User: The target is zinc finger CCCH domain-containing protein 7B-like from Euteleosteomorpha, possibly just one domain. Where does this 65-residue minibinder sit on it?

Target: MDPARQKRQEEITKALTFIQSSLAYPEPDGYQDFLTKLVCNLLDEGNAFFRDEDWEQAVRQFSEALNVSSYAEAEEIQIPEVLLESLYVNRAAAHHSKGEYERGVKDCDQALTVCKESRRALFRKALCLKELQKYKEAYNCTTDCLLINRLDQQVNELAQELAVHLKLKNRKPYVASKVG

Starting binder: MSREERVLRVLYKIVKSIAKKLKKLMDEYENSGDGDPNSPEYIEIKGQYEEAQEIVERLEELIKQ

Predicted starting complex, target first:
Amino acid sequence: MDPARQKRQEEITKALTFIQSSLAYPEPDGYQDFLTKLVCNLLDEGNAFFRDEDWEQAVRQFSEALNVSSYAEAEEIQIPEVLLESLYVNRAAAHHSKGEYERGVKDCDQALTVCKESRRALFRKALCLKELQKYKEAYNCTTDCLLINRLDQQVNELAQELAVHLKLKNRKPYVASKVG
Amino acid sequence: MSREERVLRVLYKIVKSIAKKLKKLMDEYENSGDGDPNSPEYIEIKGQYEEAQEIVERLEELIKQ
């Protein structure tokens, strides 16, 4: 075994043993509550960076939270779906702010896997798709949003904007018809 | 990023969070009017804090690699 890999394995084992024995791990439900709270804290840190317009650090914190969530799922520990949805949608928003629209769409799709009727994911996906000039796909996302809440003002405004793009893109030159 | 590198970063965040909680407990104990620095409870909390800091430092070194 590579000595560097063996060193990493040793430090991983030490950290795991310490975590399981720590007095600062006070919750009676144990490991699940600890990992869930850590995910919440990382989400809060990512949101703080996002509010400060530090998109790169926001992406990093949301990514770290998703890494913790993946670790938990591999250990058969369920992280609440609401947190997973928020992490994916918020990372998508940060990717969108960085101009990384395809990565934003991918994260929105992950959020929709976790929460099929996520208004937040559908709206963010529509915004990313608009920037990719995929106006029909973006419009379809807005119609899916409106099935959830027809009175959603933000979604209706976006749908209206996209409809203008679709009419301009799909408009055929008018050809005068022959008269009699 | 490899699975091992992701695990390292996760554990770093977890141990660092535990260290912060232990430091808070030590501060509360040290600031209480009834605190005994030789109490078994305080000694154990302080020992765990020092161990957590050592683990954080080693994980940080590995992450920088």
């Amino acid at each position: 075994m590579d000595p560097a890999r063996q060193k990493r394995q040793e430090e991983i084992t030490k950290a795991l043993t310490f975590i399981q024995s720590s007095l600062a791990y006070p919750e009676p439900d144990g490991y699940q509550d600890f990992l869930t709270k850590l995910v919440c804290n990382l989400l809060d840190e990512g949101n703080a960076f996002f509010r400060d317009e530090d998109w790169e650090q926001a992406v990093r914190q949301f990514s770290e939270a998703l890494n913790v969530s993946s670790y938990a799922e591999a250990e058969e520990i369920q992280i609440p779906e609401v947190l997973l949805e928020s992490l994916y949608v918020n990372r998508a928003a940060a990717h969108h702010s960085k101009g990384e629209y395809e990565r934003g769409v991918k994260d929105c799709d992950q959020a929709l896997t976790v929460c099929k009727e996520s208004r937040r994911a559908l709206f963010r996906k529509a915004l990313c798709l608009k920037e990719l000039q995929k106006y029909k796909e973006a419009y379809n996302c807005t119609t899916d949003c409106l099935l959830i809440n027809r009175l959603d003002q933000q979604v209706n405004e976006l749908a209206q904007e996209l409809a203008v793009h679709l009419k301009l893109k799909n408009r055929k030159p008018y050809v005068a018809s022959k008269v009699g | 990023m490899s699975r091992e590198e992701r695990v390292l970063r996760v554990l770093y965040k977890i141990v660092k969070s535990i260290a912060k909680k232990l430091k808070k407990l030590m501060d509360e104990y040290e600031n209480s009017g009834d605190g005994d620095p030789n109490s078994p409870e305080y000694i154990e909390i302080k020992g765990q804090y020092e161990e957590a800091q050592e683990i954080v430092e080693r994980l940080e070194e590995l992450i920088k690699q």

Advisor: Its two helices cover a mostly helical site, where target I12, A15, L16, F18, I19, F34 and Y71 form a hydrophobic surface edged by charged R5, R8, E11 and K14. All structures and binding outcomes here are computed predictions, not measurements.

User: The first round changes the binder's R to Y at position 6 and K to W at position 21. What happens?

Advisor: R6 rests on target N67, and K21 grazes target F34. The pair is predicted to bind worse. No reliable pose emerges, so contacts cannot explain why.

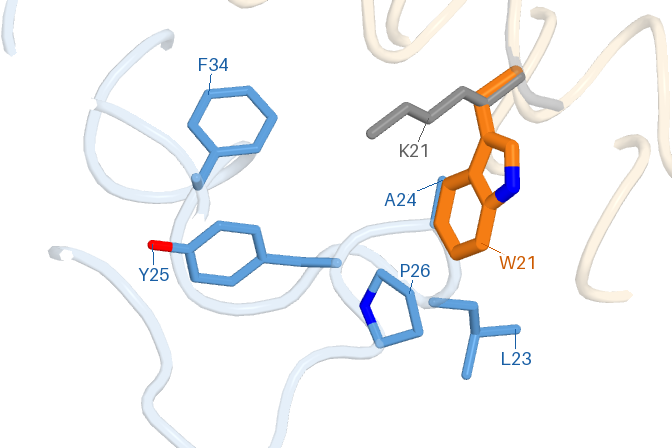
K to W at position 21, overlaid on the earlier pose near target A24, Y25 and F34, with the old side chain gray, the new orange and target residues blue. Here and below, any dashes link polar atoms that lie close in one sampled model; some don't hold up in repeat predictions, and the text doesn't count them.

User: What about L to R at position 11, K to Q at 21 and R to N at 58?

Advisor: L11 nestles among target I12, A15 and L16, K21 grazes target F34, and R58 forms a salt bridge with target E11. Predicted affinity falls, and the placement is uncertain. Burying a charge at position 11 is a plausible cause.

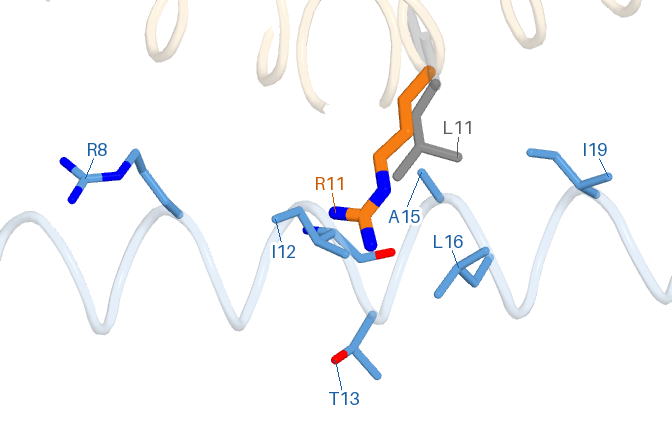
L to R at position 11, overlaid on the earlier pose near target I12, A15 and L16.

User: And V to L at position 10 with L to G at 11?

Advisor: V10 touches target N67, V68 and Y71, while L11 covers the patch around target I12. This scores below the start, without a dependable pose. Glycine may leave that patch bare, though either substitution could be responsible.

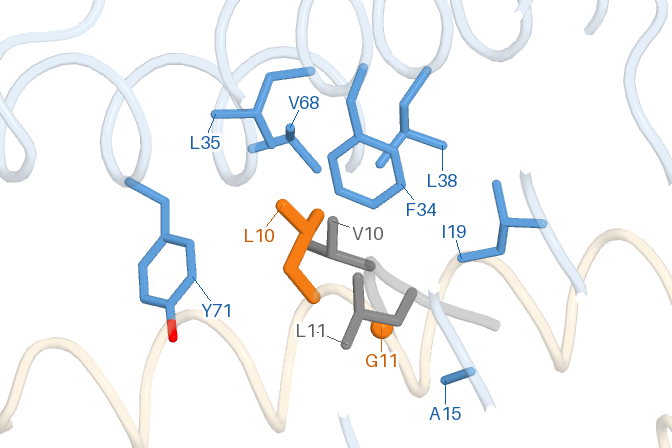
V to L at position 10 and L to G at 11, near target A15, V68 and Y71.

User: E to M at position 44 and I to Y at 55?

Advisor: E44 has no steady partner, and I55 meets target A15 and F18. Predicted binding hardly changes, so the start remains the incumbent, the best design so far. Y55 adds target K14 and M44 brushes target Y25, but binder L11, V15 and R58 lose some packing, perhaps cancelling any benefit.

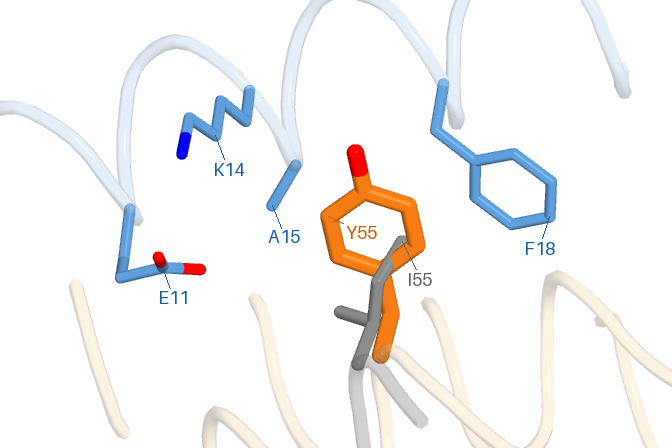
I to Y at position 55, near target K14, A15 and F18.

User: How about R to Q at position 6, L to F at 8 and E to D at 44?

Advisor: R6 touches target N67, L8 lies against target R8 and I12, and E44 is unengaged. The variant scores level with the incumbent. F8 keeps leucine's partners while Q6 only skims N67, suggesting some tolerance at both positions.

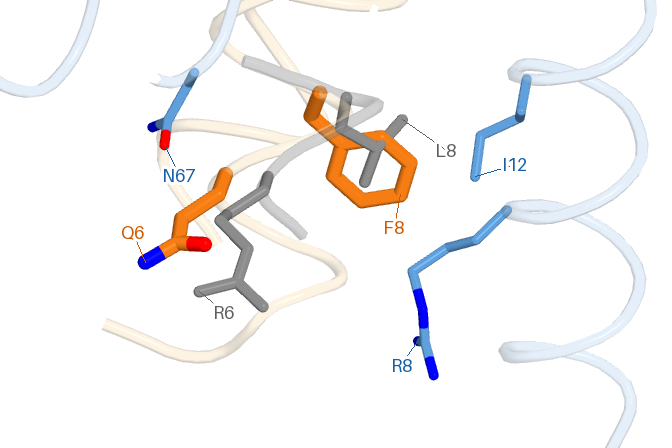
L to F at position 8 and R to Q at 6, near target R8, I12 and N67.

User: L to I at position 11 and I to G at 18?

Advisor: L11 contacts target I12, A15 and L16, and I18 contacts target F18, I19 and S22. This is a predicted gain and becomes the incumbent. I11 retains I12 and L16, G18 grazes target A24 and Y25, and binder I14 gains packing and a backbone hydrogen bond with Y25. Removing a side chain may let that target loop approach, though neither substitution is tested alone.

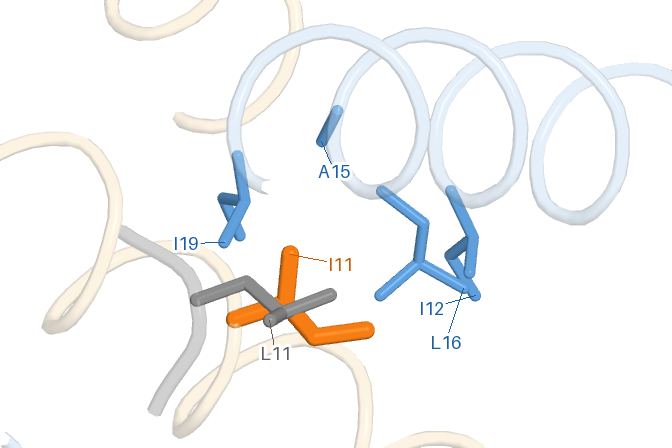
L to I at position 11, near target I12, A15 and L16.

User: What follows from E to Y at position 4, S to Y at 17 and G to W at 18?

Advisor: E4 pairs with target R5 and R8, S17 skims target F34 and L38, and G18 borders the loop. Predicted affinity holds steady, and the incumbent stays. Y17 reaches target F34, K37, L38 and N41, and W18 meets target F18, S22, L23 and F34. Losing the salt bridges and binder I14's hold on target Y25 may offset that packing.

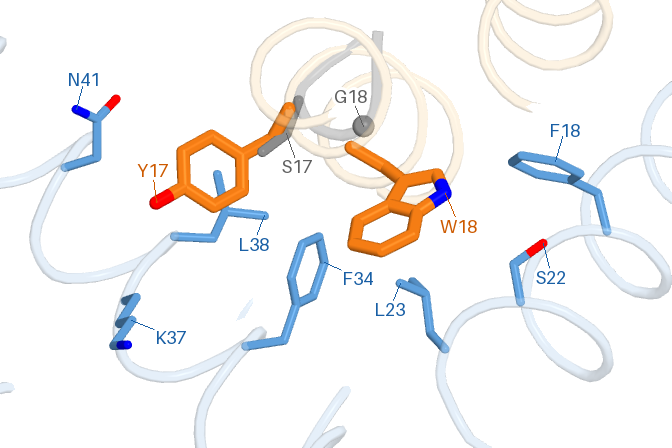
G to W at position 18 and S to Y at 17, near target F18, F34 and L38.

User: V to I at position 15, alone?

Advisor: V15 sits against target F18 and I19. The substitution is predicted to stabilize the complex and is kept. I15 touches target A15 and I19, and its extra carbon probably fills this hydrophobic space more snugly.

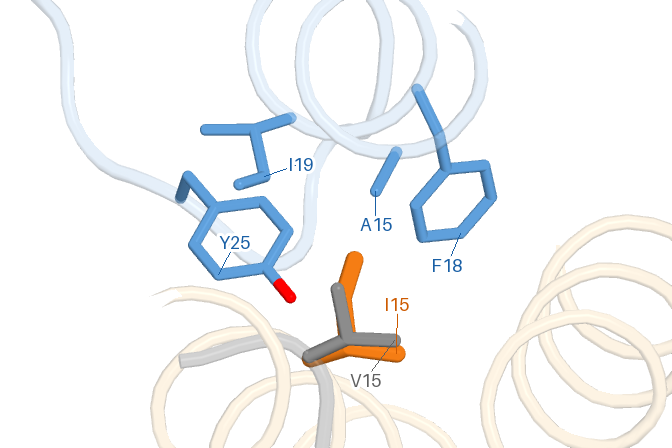
V to I at position 15, near target A15, F18 and I19.

User: I to L at position 11 with R to N at 58?

Advisor: I11 now touches target L16 and Y71, while R58 pairs with target E11 close to the like charge of target K14. The prediction is a tie, so neither is kept. L11 meets target I12 and A15, and N58 hydrogen-bonds to E11, possibly trading attraction for less repulsion.

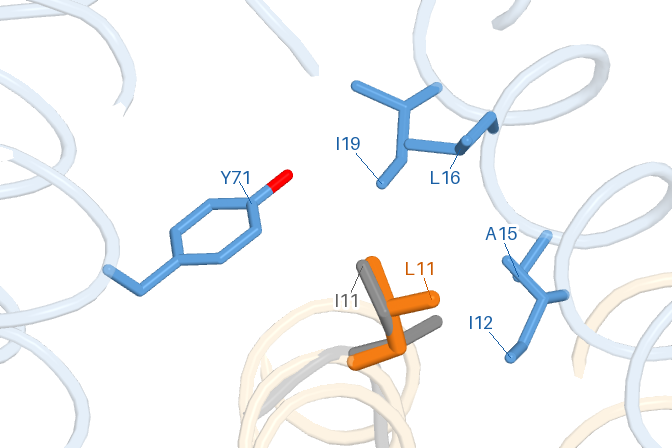
I to L at position 11, near target I12, A15, L16 and Y71.

User: V to L at position 7, N to S at 31 and R to N at 58?

Advisor: V7 touches target I12, N31 has no lasting contact, and R58 pairs with target E11. Predicted binding is about the same, leaving the incumbent in place. L7 adds target Y71 and N58 hydrogen-bonds to E11, with no evident net benefit.

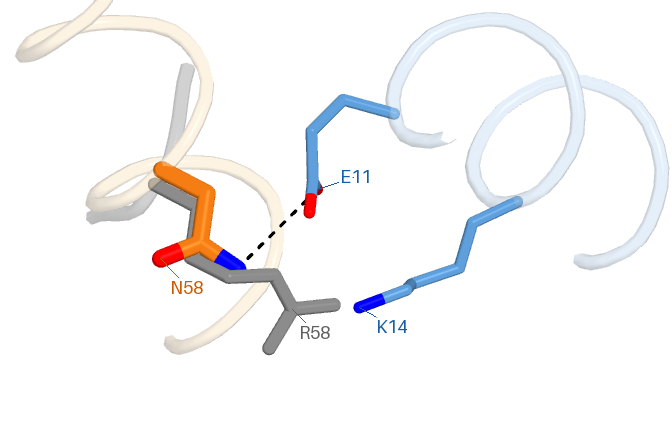
R to N at position 58, near target E11 and K14.

User: What of G to A at position 18, Q to M at 48 and I to L at 55?

Advisor: G18 grazes the loop, and I55 meets target A15 and F18. Q48 lies against target F18, S22 and L23, hydrogen-bonding to S22 and the L23 backbone. The predicted loss is large, with no trustworthy pose. Methionine cannot replace those hydrogen bonds, a likely but unisolated cause.

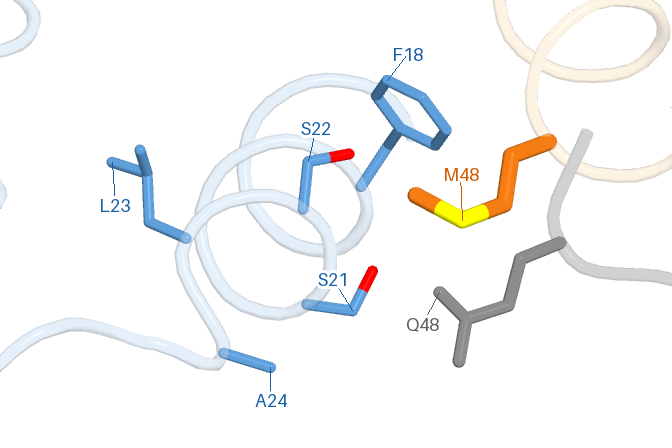
Q to M at position 48, near target F18, S22 and L23.

User: I to Q at position 11, L to A at 22 and L to V at 59?

Advisor: I11 contacts target L16 and Y71, L22 rests on target A24, and L59 brushes target E11. Predicted affinity falls sharply, and the binder cannot be placed reliably. A polar group in the hydrophobic patch may hurt, as may shortening both leucines.

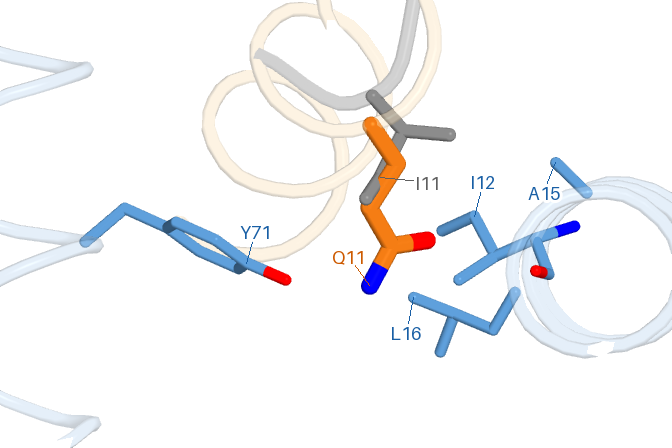
I to Q at position 11, overlaid on the earlier pose near target I12, L16 and Y71.

User: K to E at position 21 and R to K at 58?

Advisor: K21 now lies on target A24, and R58 pairs with target E11. This round scores alongside the incumbent, which stays. E21 touches target F34, and K58 meets E11 without a salt bridge, suggesting that bridge is dispensable.

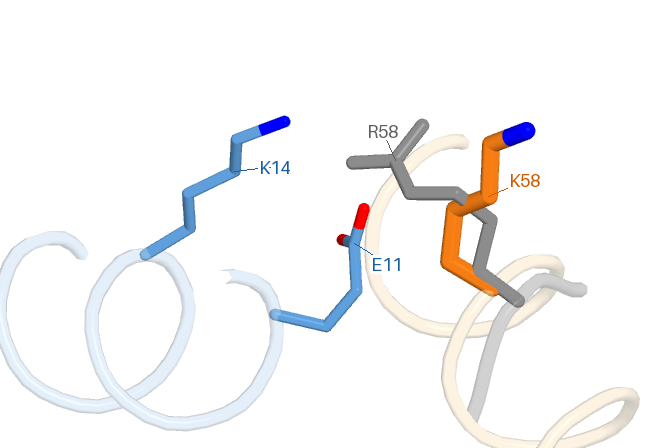
R to K at position 58, near target E11 and K14.

User: And I to L at position 11, S to A at 17 and K to V at 21?

Advisor: I11 touches target L16 and Y71, S17 target F34, and K21 target A24. The variant is predicted to bind better, and all three carry forward. L11 spans target I12, A15 and L16, while A17 and V21 keep their predecessors' partners. Restoring leucine brought no gain alongside N58, so the nonpolar residues at 17 and 21 may contribute.

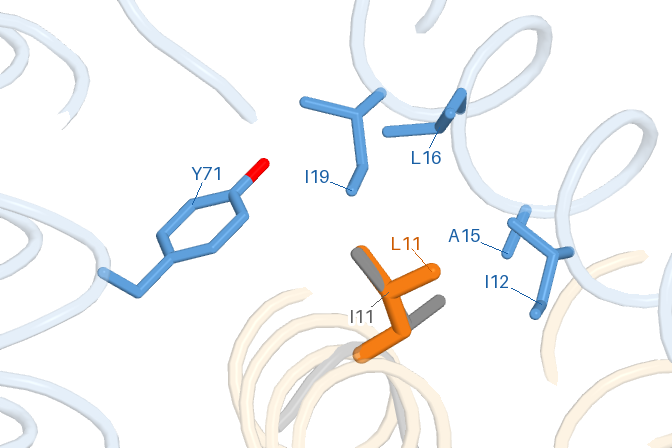
I to L at position 11, near target I12, A15, L16 and Y71.

User: R to Y at position 9 and L to F at 22?

Advisor: R9 forms a salt bridge with target E64, and L22 touches target A24. Together the substitutions are predicted to destabilize the complex greatly. Y9 hydrogen-bonds to E64, and F22 lies against target F18, S22 and L23. The lost charge pair could matter, as could crowding where binder Q48 sits.

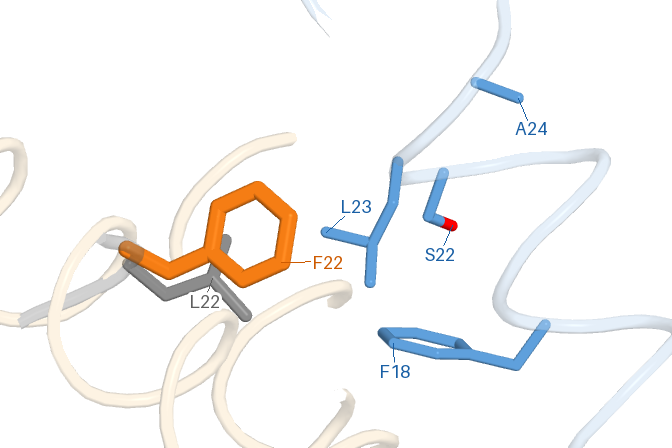
L to F at position 22, near target F18, S22, L23 and A24.

User: V to L at position 7 and D to N at 34?

Advisor: V7 touches target I12, while D34, in the binder's loop, has no steady target partner. Predicted affinity rises, making this the incumbent. L7 bridges target I12 and Y71, and N34 stays unengaged. The longer reach may help, but L7 also appeared in a tied round, so the credit is uncertain.

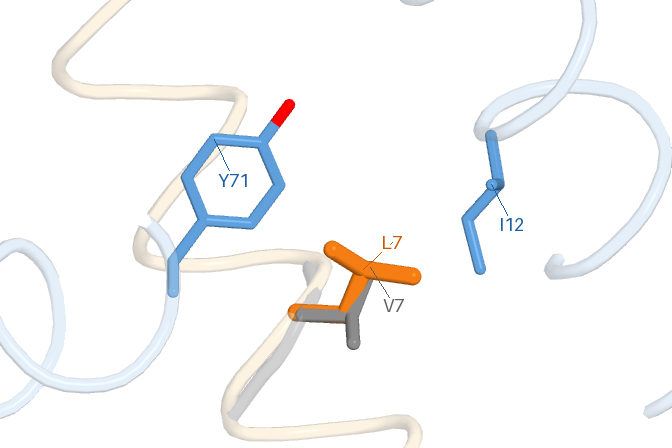
V to L at position 7, near target I12 and Y71.

User: L to S at position 11 and L to D at 62?

Advisor: L11 covers target I12, A15 and L16, and L62 lies along target R8 and E11. The pair scores far below the incumbent and has no convincing pose. Both substitutions put short polar groups in place of leucine, probably sacrificing packing.

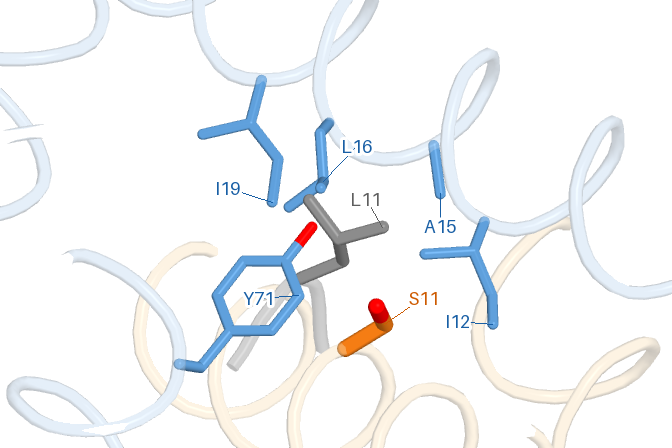
L to S at position 11, near target I12, A15 and L16.

User: G to I at position 18, V to F at 21 and L to D at 62?

Advisor: G18 skims target A24, Y25 and F34, V21 touches A24, and L62 meets target R8 and E11. A large predicted loss follows. The pose shifts, with I18 on target F18, L23 and F34, and F21 on target F34, K37, L38 and N41. D62 pairs with target K7 but nears the like charge of E11, and binder L7 loses target Y71. Added bulk or repulsion may displace the binder, although the earlier tie with W18 argues against size at 18 alone.

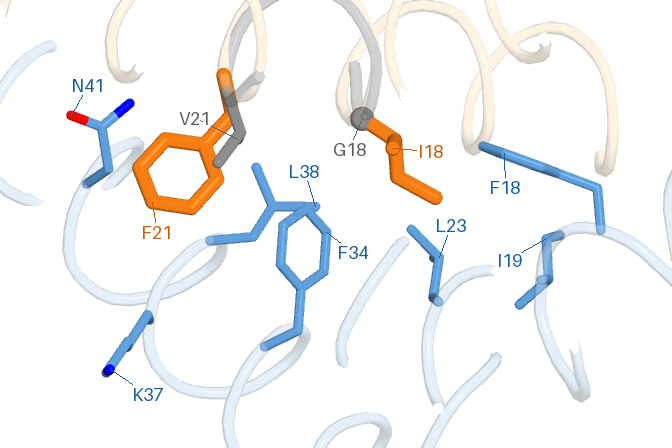
G to I at position 18 and V to F at 21, with the old binder overlaid on the new pose near target F18, F34 and L38.

User: Which design is best overall?

Advisor: The incumbent from round 16, which is predicted to bind far better than the start and has a confidently modelled interface. It differs from the start by carrying L7, I15, A17, G18, V21 and N34.

Final binder: MSREERLLRVLYKIIKAGAKVLKKLMDEYENSGNGDPNSPEYIEIKGQYEEAQEIVERLEELIKQ

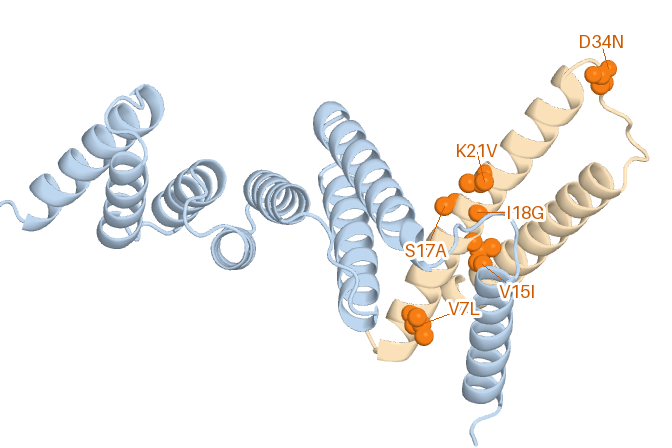
The final complex, with the target pale blue, the binder pale orange and side chains that differ from the start as orange spheres.

User: What does this target want from a binder?

Advisor: The predictions favor an aliphatic face on the first helix. Binder L7 and V10 meet target Y71, leucine or isoleucine at 11 covers the patch around target L16, and isoleucines at 14 and 15 meet target I19. Of the gains, only that from I15 is isolated. Near target A24, Y25 and F34, the favored combination is compact: A17, G18 and V21, with I14 making a backbone hydrogen bond to Y25.

On the second helix, the best design keeps Q48 hydrogen-bonded to target S22 and L23, I55 against target F18, and L62 along target R8 and E11. At the rim, binder E4 and K13 pair with target R8 and E64 respectively, while position 58 tolerates asparagine or lysine.

The predictions argue against glycine or polar residues at 11 and aspartate at 62, and suggest caution in replacing binder R9, L22 or Q48, though all these warnings come from combined substitutions. Adding aromatic bulk often makes new contacts here, but never brings a predicted gain.